User: What is the starting design, and how does it sit on its target?

The target is HPr, the phosphocarrier protein of the bacterial phosphotransferase system: MDNSTHTLEKTVSIVNELGLHARAAAKLAAVAGRASGGAWLISNRQAVDATSVIDILTLACSRGMTVTLKVDSAADSHILEEMAVLVNNGFGE

The binder is a nanobody: QVQLQESGGGLVQAGGSLRLSCAASGNISSVNVYGWYRQAPGKEREFVAGISGGRTGYADSVKGRFTISRDNAKNTVYLQMNSLKPEDTAVYYCAAFDTVTLEEYWGQGTQVTVSS

Co-folded model of the target and the binder:
């Protein structure tokens, strides 16, 4: 049962000039890969595996777009926060 | 340094097929992500297909029509393009990403023109 006090999704904006290009996708996938359960990136109602660089690239996210980050388990809420920080900081770019 | 050389572009009628090749050379031991992008006149370059290990992914506009594959022995990535449409007309670029150095590499591009 989902616990309503835990955040399993966060919507964030792409702020770096190049968007979700290969390096940014690789950084996001590395963080998502530390989740014990599933981790997802959602754009325009299409969800892809956030641990896969290829899947992330298929969304073609550019600067100015919003995306939703999701984890399946409350045990991964810290991973969700790390993913959100990474996106909000423009992937260190 | 990594070099990418595309080939296989040309003129083809709608409904036809082409296979693009991208030969990779140089310091490619840690280059594990390859992709195809395309750019039509007056448009932004867009992702077409990607491959890393055994995982492949496609833009929605080409799913079911295009297939990306890799021949590791030849260090060559292919894009098989079937059921081509005039909308597929673009310069197609091979791209590679080195997961160790975090460097991206691009080919010079090959023109694909699909006539009605």
């Amino acid at each position: 049962m989902d616990n309503s006090t835990h955040t399993l999704e966060k919507t964030v904006s792409i702020v770096n000039e190049l968007g979700l290009h290969a390096r940014a996708a690789a950084k996001l996938a590395a963080v998502a890969g530390r989740a014990s359960g599933g981790a997802w990136l959602i754009s325009n109602r299409q969800a892809v595996d956030a641990t896969s660089v290829i899947d992330i690239l298929t969304l073609a996210c550019s600067r100015g777009m919003t995306v939703t980050l999701k984890v399946d388990s409350a045990a991964d809420s810290h991973i969700l926060e790390e993913m959100a920080v990474l996106v909000n900081n423009g992937f260190g770019e | 340094q990594v070099q990418l050389q595309e080939s296989g572009g040309g003129l083809v009628q709608a409904g036809g097929s082409l296979r693009l090749s991208c030969a990779a050379s140089g310091n490619i031991s840690s280059v594990n992500v390859y992709g195809w992008y395309r750019q039509a006149p007056g448009k932004e370059r867009e992702f077409v297909a990607g491959i890393s290990g055994g995982r492949t992914g496609y833009a929605d506009s080409v799913k079911g029509r295009f297939t990306i594959s890799r021949d590791n022995a030849k260090n060559t990535v292919y894009l098989q393009m079937n059921s081509l449409k005039p909308e597929d007309t673009a310069v197609y670029y091979c791209a590679a990403f080195d997961t160790v150095t975090l460097e991206e590499y691009w080919g010079q591009g090959t023109q694909v023109t699909v006539s009605s």

Model: All structures and outcomes here are computed predictions, not measurements. Numbering is sequential along each chain, not an antibody scheme.

The nanobody meets two helical patches. At one, its CDR3 residue Phe97 rests on the target's Ala22, Arg23 and Ala26, with Leu102 against Arg23 and Glu104 hydrogen-bonded to His21 and the Ala22 backbone. At the other, framework Phe47 lies against Leu57 and Thr58, CDR2 Ser52 touches Ile54, and Arg55 reaches the target's Ser52 and Asp55. This design is the initial baseline.

User: What do the binder mutations G53R, G57N and T99D do together?

Model: In CDR2, Gly57 grazes the target's Ile54 and Thr58, while Gly53, like Thr99 in CDR3, has no steady contact. The modelled interaction gets much weaker, with no reliable pose. Replacing glycines may crowd or strain CDR2, but no single mutation can be blamed.

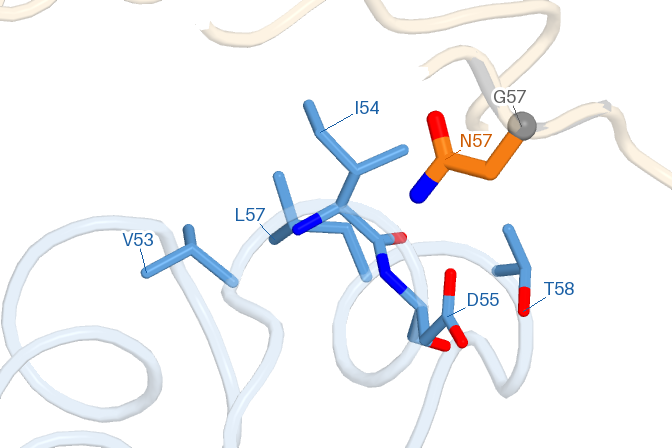
G57N overlaid on the baseline pose near Ile54 and Thr58, with the old side chain gray, the new one orange and target residues blue. These views use one predicted model apiece and draw its polar contacts as dashes; the description keeps to bonds found in a majority of the models.

User: What about E104R?

Model: Glu104 hydrogen-bonds to the target's His21 and Ala22 backbone. The mutation is predicted to impair binding severely, leaving the pose uncertain. Arginine probably cannot accept those bonds, and it brings positive charge near the target's Arg23.

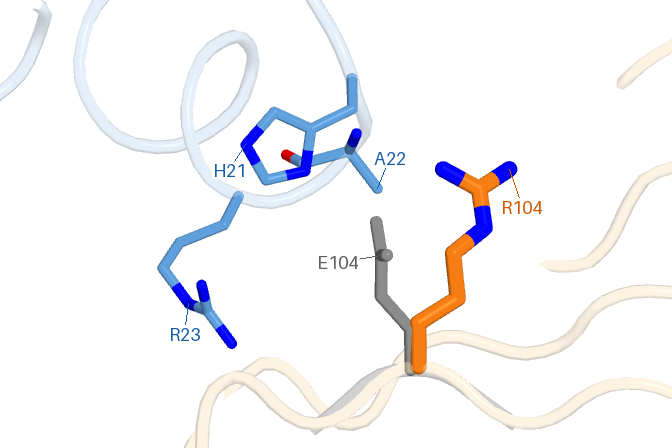
E104R overlaid on the baseline pose beside His21, Ala22 and Arg23.

User: And G50T, S52N and E104Y?

Model: CDR2's Gly50 brushes the target's Ile54, Ser52 rests on it, and Glu104 makes its hydrogen bonds. Predicted binding falls sharply, and no dependable pose emerges. Losing the carboxylate could matter, though the CDR2 mutations may contribute too.

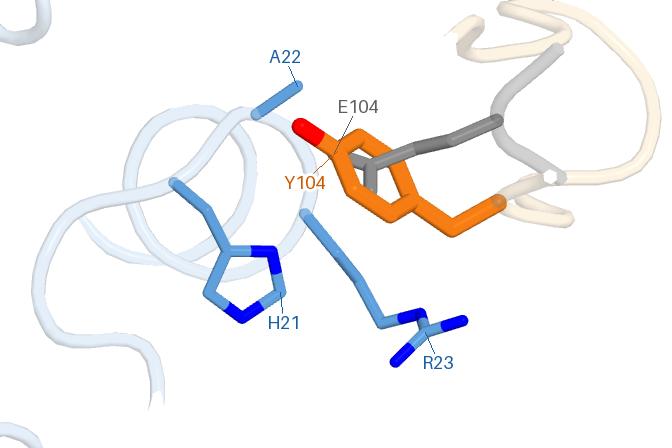
E104Y with the target's His21, Ala22 and Arg23.

User: How does F97V fare?

Model: Phe97 covers the target's Ala22, Arg23 and Ala26. Predicted binding is about unchanged, so the baseline stays. Valine keeps only Ala22, but the binder's Tyr37 gains a hydrogen bond to that residue's backbone and Leu102 reaches Ala26. These neighbours may compensate for the missing ring.

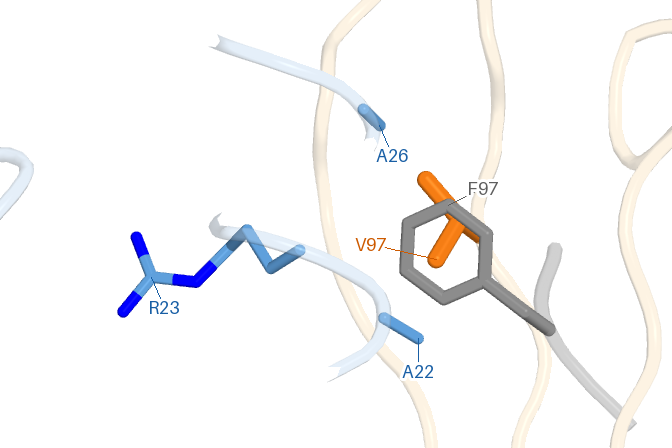
F97V with the target's Ala22, Arg23 and Ala26.

User: What happens with R55N?

Model: Arg55 hydrogen-bonds to the target's Ser52 and forms a salt bridge with Asp55. The modelled interaction holds roughly level, and the mutation is not kept. Asparagine only skims Ile54, but framework contacts appear: Tyr37 with His21, Phe47 with Ala60, and a Glu44 salt bridge with Arg63. They may offset the loss.

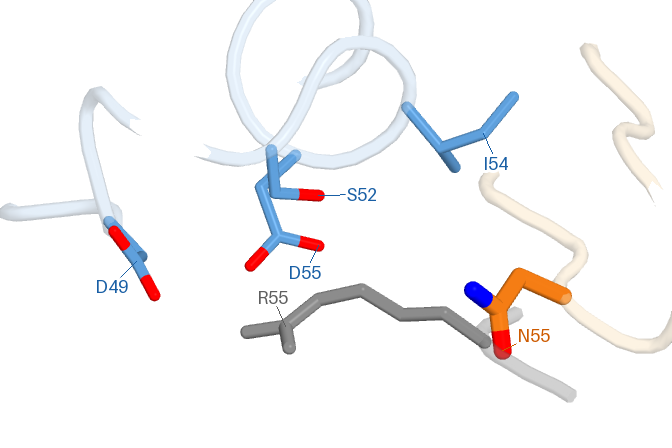
R55N near the target's Ser52, Ile54 and Asp55.

User: What of G50D, T56D and E104S?

Model: Gly50 and Thr56 lightly touch the target's Ile54, and Glu104 bonds to His21 and Ala22. Together the mutations are predicted to impair binding greatly, with no settled pose. Two acids beside hydrophobic Ile54 could be costly, as could losing the glutamate.

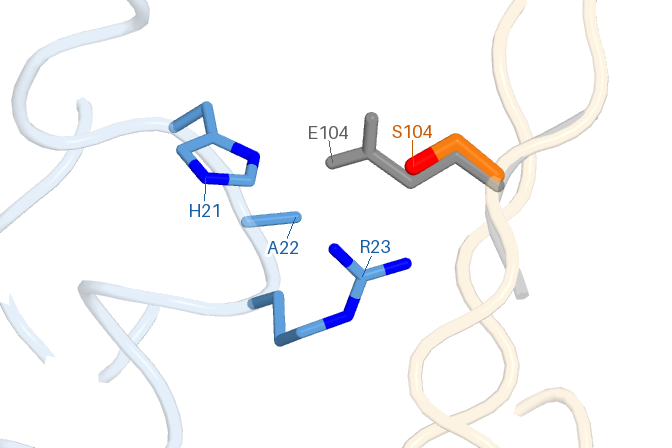
E104S overlaid on the baseline pose beside His21, Ala22 and Arg23.

User: And S52Q?

Model: The binder's Ser52 lies against the target's Ile54. This mutation is predicted to improve binding and enters the baseline. Glutamine touches the same residue, so its longer chain may simply cover that hydrophobic side chain more fully.

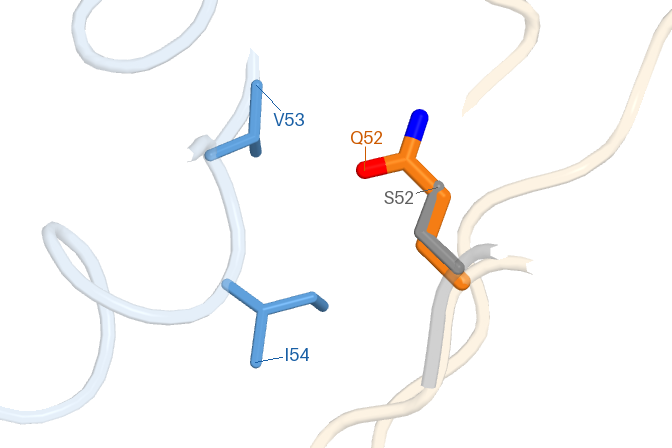
S52Q beside the target's Val53 and Ile54.

User: What does V100A do?

Model: Val100, in CDR3, has no steady contact with the target. The modelled interaction gets stronger, and Ala100 is carried forward alongside Gln52. Alanine makes no steady contact either, but the binder's Thr99 now meets Ala26 and Leu102 meets Lys27. The loop perhaps settles closer to that helix.

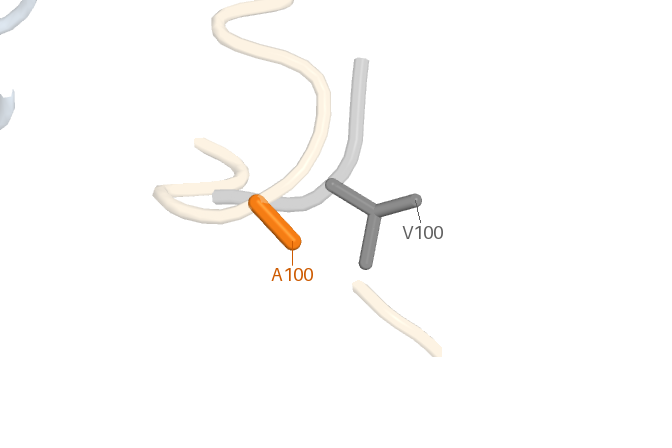
V100A, with no target residue close enough to draw.

User: How about G50W?

Model: Gly50 just reaches the target's Ile54. Modelled binding becomes far weaker, and the nanobody has no convincing placement. There is probably no room for a bulky indole here, even beside a hydrophobic partner.

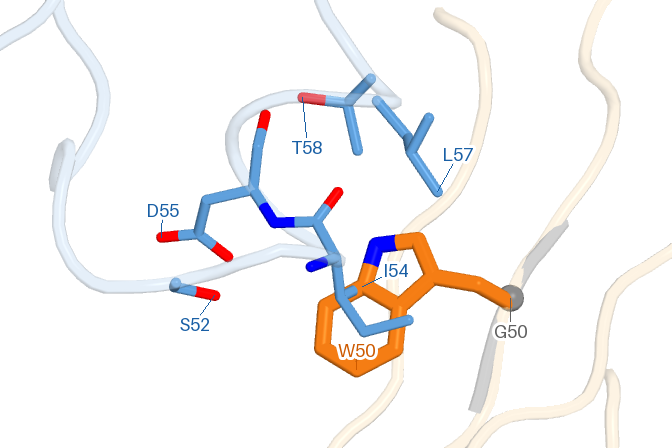
G50W overlaid on the baseline pose near Ile54, Leu57 and Thr58.

User: What comes of N32D, Q52V and G57N?

Model: Asn32 in CDR1 has no steady contact, Gln52 rests on the target's Ile54, and Gly57 grazes Ile54 and Thr58. The design is predicted to bind much more weakly, without a reliable pose. G57N also appears in an earlier weak design, making it a suspect, though it is not isolated.

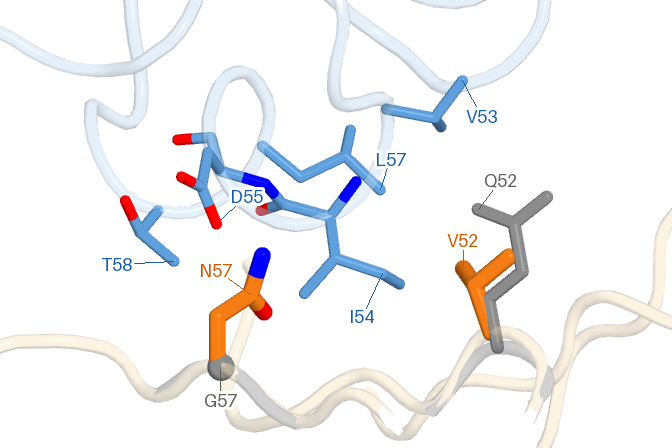
G57N and Q52V overlaid on the baseline pose near Ile54 and Thr58.

User: And Y58M, T99I and E104D?

Model: Tyr58 brushes the target's Thr58, Thr99 sits on Ala26, and Glu104 only lightly touches His21, Ala22 and Arg23 in this baseline. The modelled interaction weakens greatly.

Met58 still brushes Thr58, but Ile99 loses Ala26. Asp104 hydrogen-bonds to His21 and the Arg23 backbone and forms a salt bridge with Arg23, though it lies near the target's negative Glu93. Elsewhere, Tyr37 and Glu44 gain contacts, while Leu102 leaves Arg23 and Lys27 and Arg55 loses packing on the target's Ser52. Repulsion and lost packing may outweigh the new bonds, but the mutations cannot be separated.

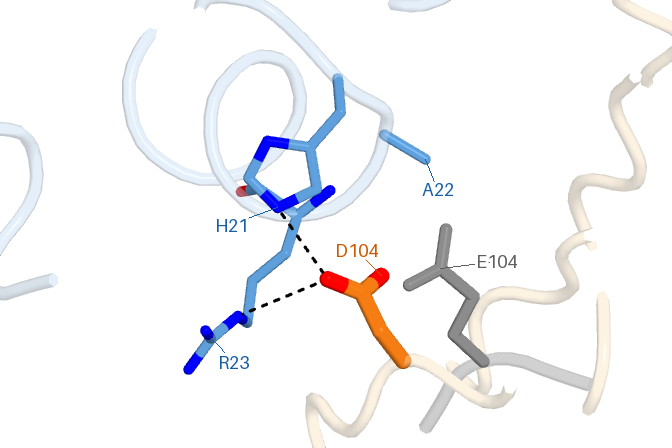
E104D with the target's His21, Ala22 and Arg23.

User: What about L102E?

Model: Leu102 lies along the target's Arg23 and Lys27, its backbone hydrogen-bonded to Arg23. The mutation is predicted to impair binding. Glutamate keeps only Lys27 and forms no salt bridge. The binder's Thr99 loses Ala26, although Val33 gains Val53. Covering the greasy stems of these basic residues seems more useful here than opposing their charge.

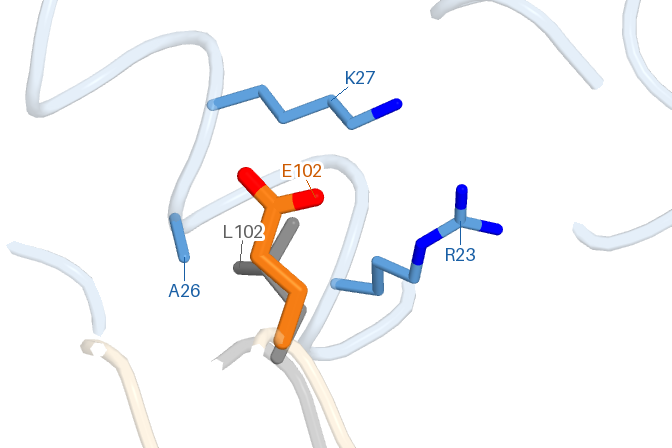
L102E with the target's Arg23, Ala26 and Lys27.

User: How does G57R fare?

Model: Gly57 skims the target's Ile54 and Thr58. Predicted binding drops steeply, and the pose becomes uncertain. This mutation acts alone, suggesting that the position needs glycine's small size or backbone freedom, which would also fit both G57N designs.

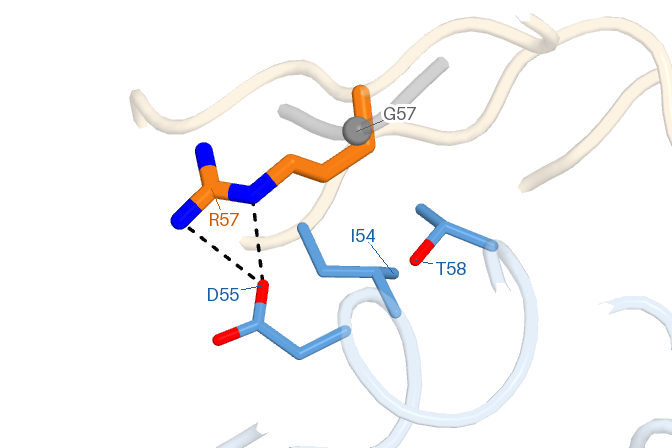
G57R near the target's Ile54, Asp55 and Thr58.

User: And I51V, G57L and E104L?

Model: Ile51 and Gly57 graze the target's Ile54, Gly57 also reaches Thr58, and Glu104 lightly touches His21 through Arg23. The modelled interaction gets much weaker, with no trustworthy pose. Positions 57 and 104 have each proved sensitive alone, so this says little about I51V.

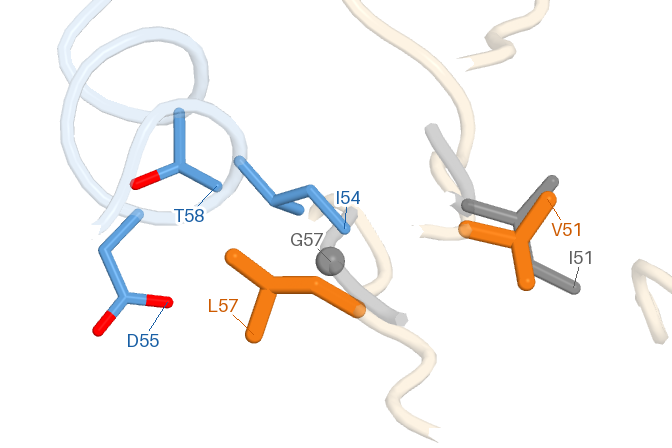
G57L and I51V near the target's Ile54, Asp55 and Thr58.

User: What does F97L do?

Model: Phe97 still covers the target's Ala22, Arg23 and Ala26. Predicted binding improves, and Leu97 joins the baseline. Leucine rests on Ala22 and the binder's Thr99 loses Ala26, so the contacts do not explain the gain. Since valine is neutral on the earlier baseline, a medium-sized aliphatic side chain may fit best.

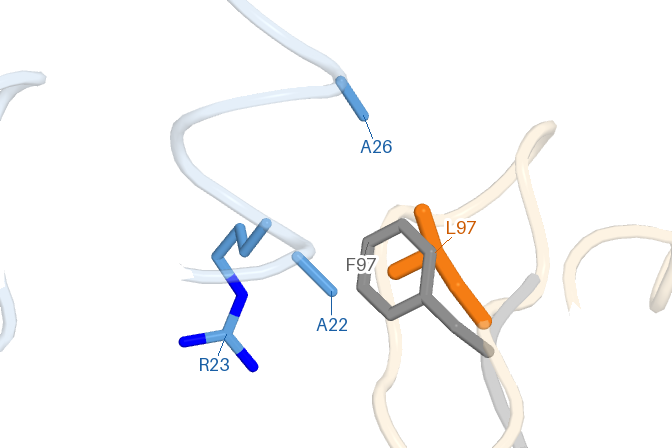
F97L with the target's Ala22, Arg23 and Ala26.

User: What about Y34T, G50D and L97F?

Model: Tyr34 in CDR1 and Gly50 both brush the target's Ile54, while Leu97 sits on Ala22. The combination is predicted to impair binding heavily, and no clear pose remains. Phe97 is tolerated in earlier designs, so Y34T or G50D more likely accounts for most of the loss.

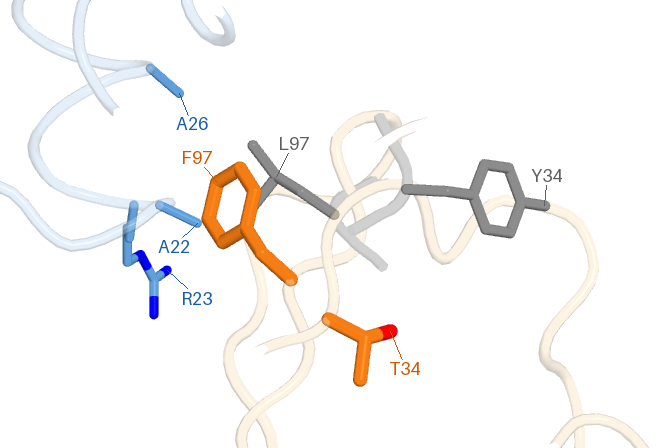
L97F and Y34T, with the target's Ala22, Arg23 and Ala26.

User: And I51T, Q52F and T56M?

Model: Gln52 rests on the target's Ile54, which Ile51 and Thr56 only graze. The modelled interaction strengthens, and all three enter the baseline. Phe52 lies against Ile54, while Thr51 and Met56 remain marginal. Framework Tyr37 gains His21 and the Ala22 backbone, and Glu44 gains Ser62, though Arg55 loses packing on the target's Ser52. An aromatic ring plausibly suits Ile54, but the credit belongs to the set.

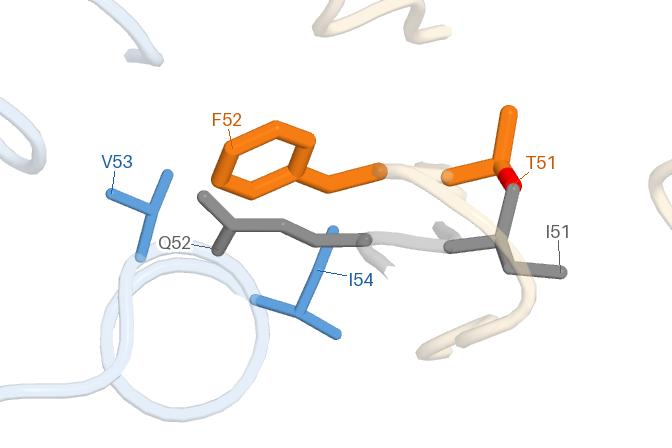
Q52F and I51T beside the target's Val53 and Ile54.

User: What happens with Y58N?

Model: Tyr58 makes slight contact with the target's Thr58. Predicted binding stays much the same, so the baseline keeps tyrosine. Asparagine touches Thr58 just as lightly, and Phe52 adds Val53. The tyrosine ring apparently contributes little.

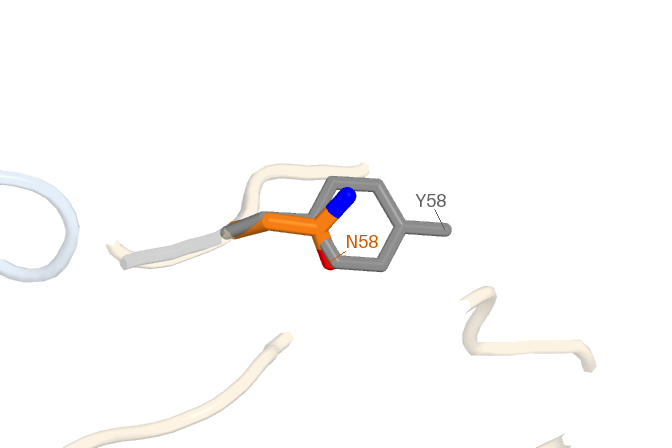
Y58N, with no target residue close enough to draw.

User: And E104K?

Model: Glu104 now sits against the target's His21 and Arg23, hydrogen-bonding to His21 and the backbones of Ala22 and Arg23. The modelled interaction becomes far weaker, with no reliable pose. Like arginine, lysine probably forfeits those bonds and repels Arg23.

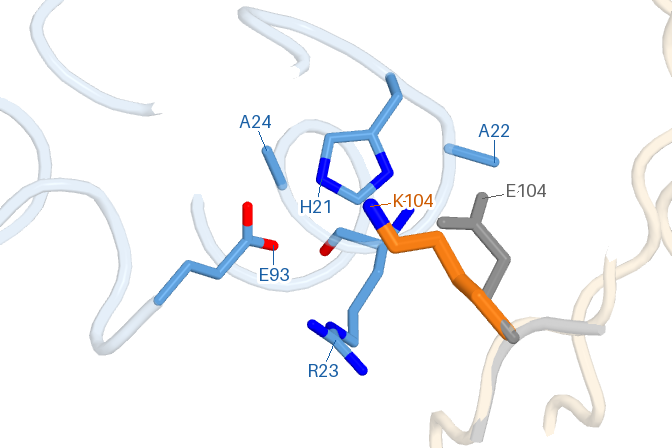
E104K overlaid on the baseline pose near His21, Ala22, Arg23 and Glu93.

User: Which design is best overall?

Model: The one carrying I51T, S52F, T56M, F97L and V100A, which is predicted to bind far better than the start, with a confidently modelled interface.

Its sequence is: QVQLQESGGGLVQAGGSLRLSCAASGNISSVNVYGWYRQAPGKEREFVAGTFGGRMGYADSVKGRFTISRDNAKNTVYLQMNSLKPEDTAVYYCAALDTATLEEYWGQGTQVTVSS

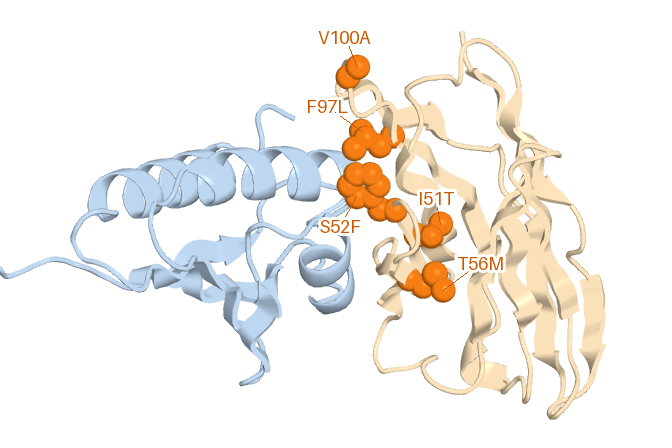
The final complex, with the target pale blue, the binder pale orange and side chains that differ from the start as orange spheres.

User: What does this target want from a binder?

Model: The predictions favor glutamate at binder position 104, accepting hydrogen bonds from the target's His21 and the backbone at Ala22 and Arg23. Positive charge there is strongly disfavored. Every other replacement also fares badly, though only in combinations. Nearby, they favor leucine at 97 against Ala22 and Arg23, leucine over glutamate at 102, and alanine over valine at 100.

Around the target's Ile54, they favor a side chain larger than serine at binder position 52: glutamine, or phenylalanine together with Thr51 and Met56. Gly50 and Gly57 are best left alone, since every design giving either a side chain loses its pose. The binder's Arg55 pairs with Asp55 but appears replaceable, as does Tyr58.

The framework supplies the rest of the modelled interface: Phe47 on the target's Leu57, Thr58 and Ala60, Tyr37 at His21 and Ala22, Glu44 paired with Arg63, and Arg45 and Trp106 on Leu18. These positions are untested, but their contacts argue for keeping them.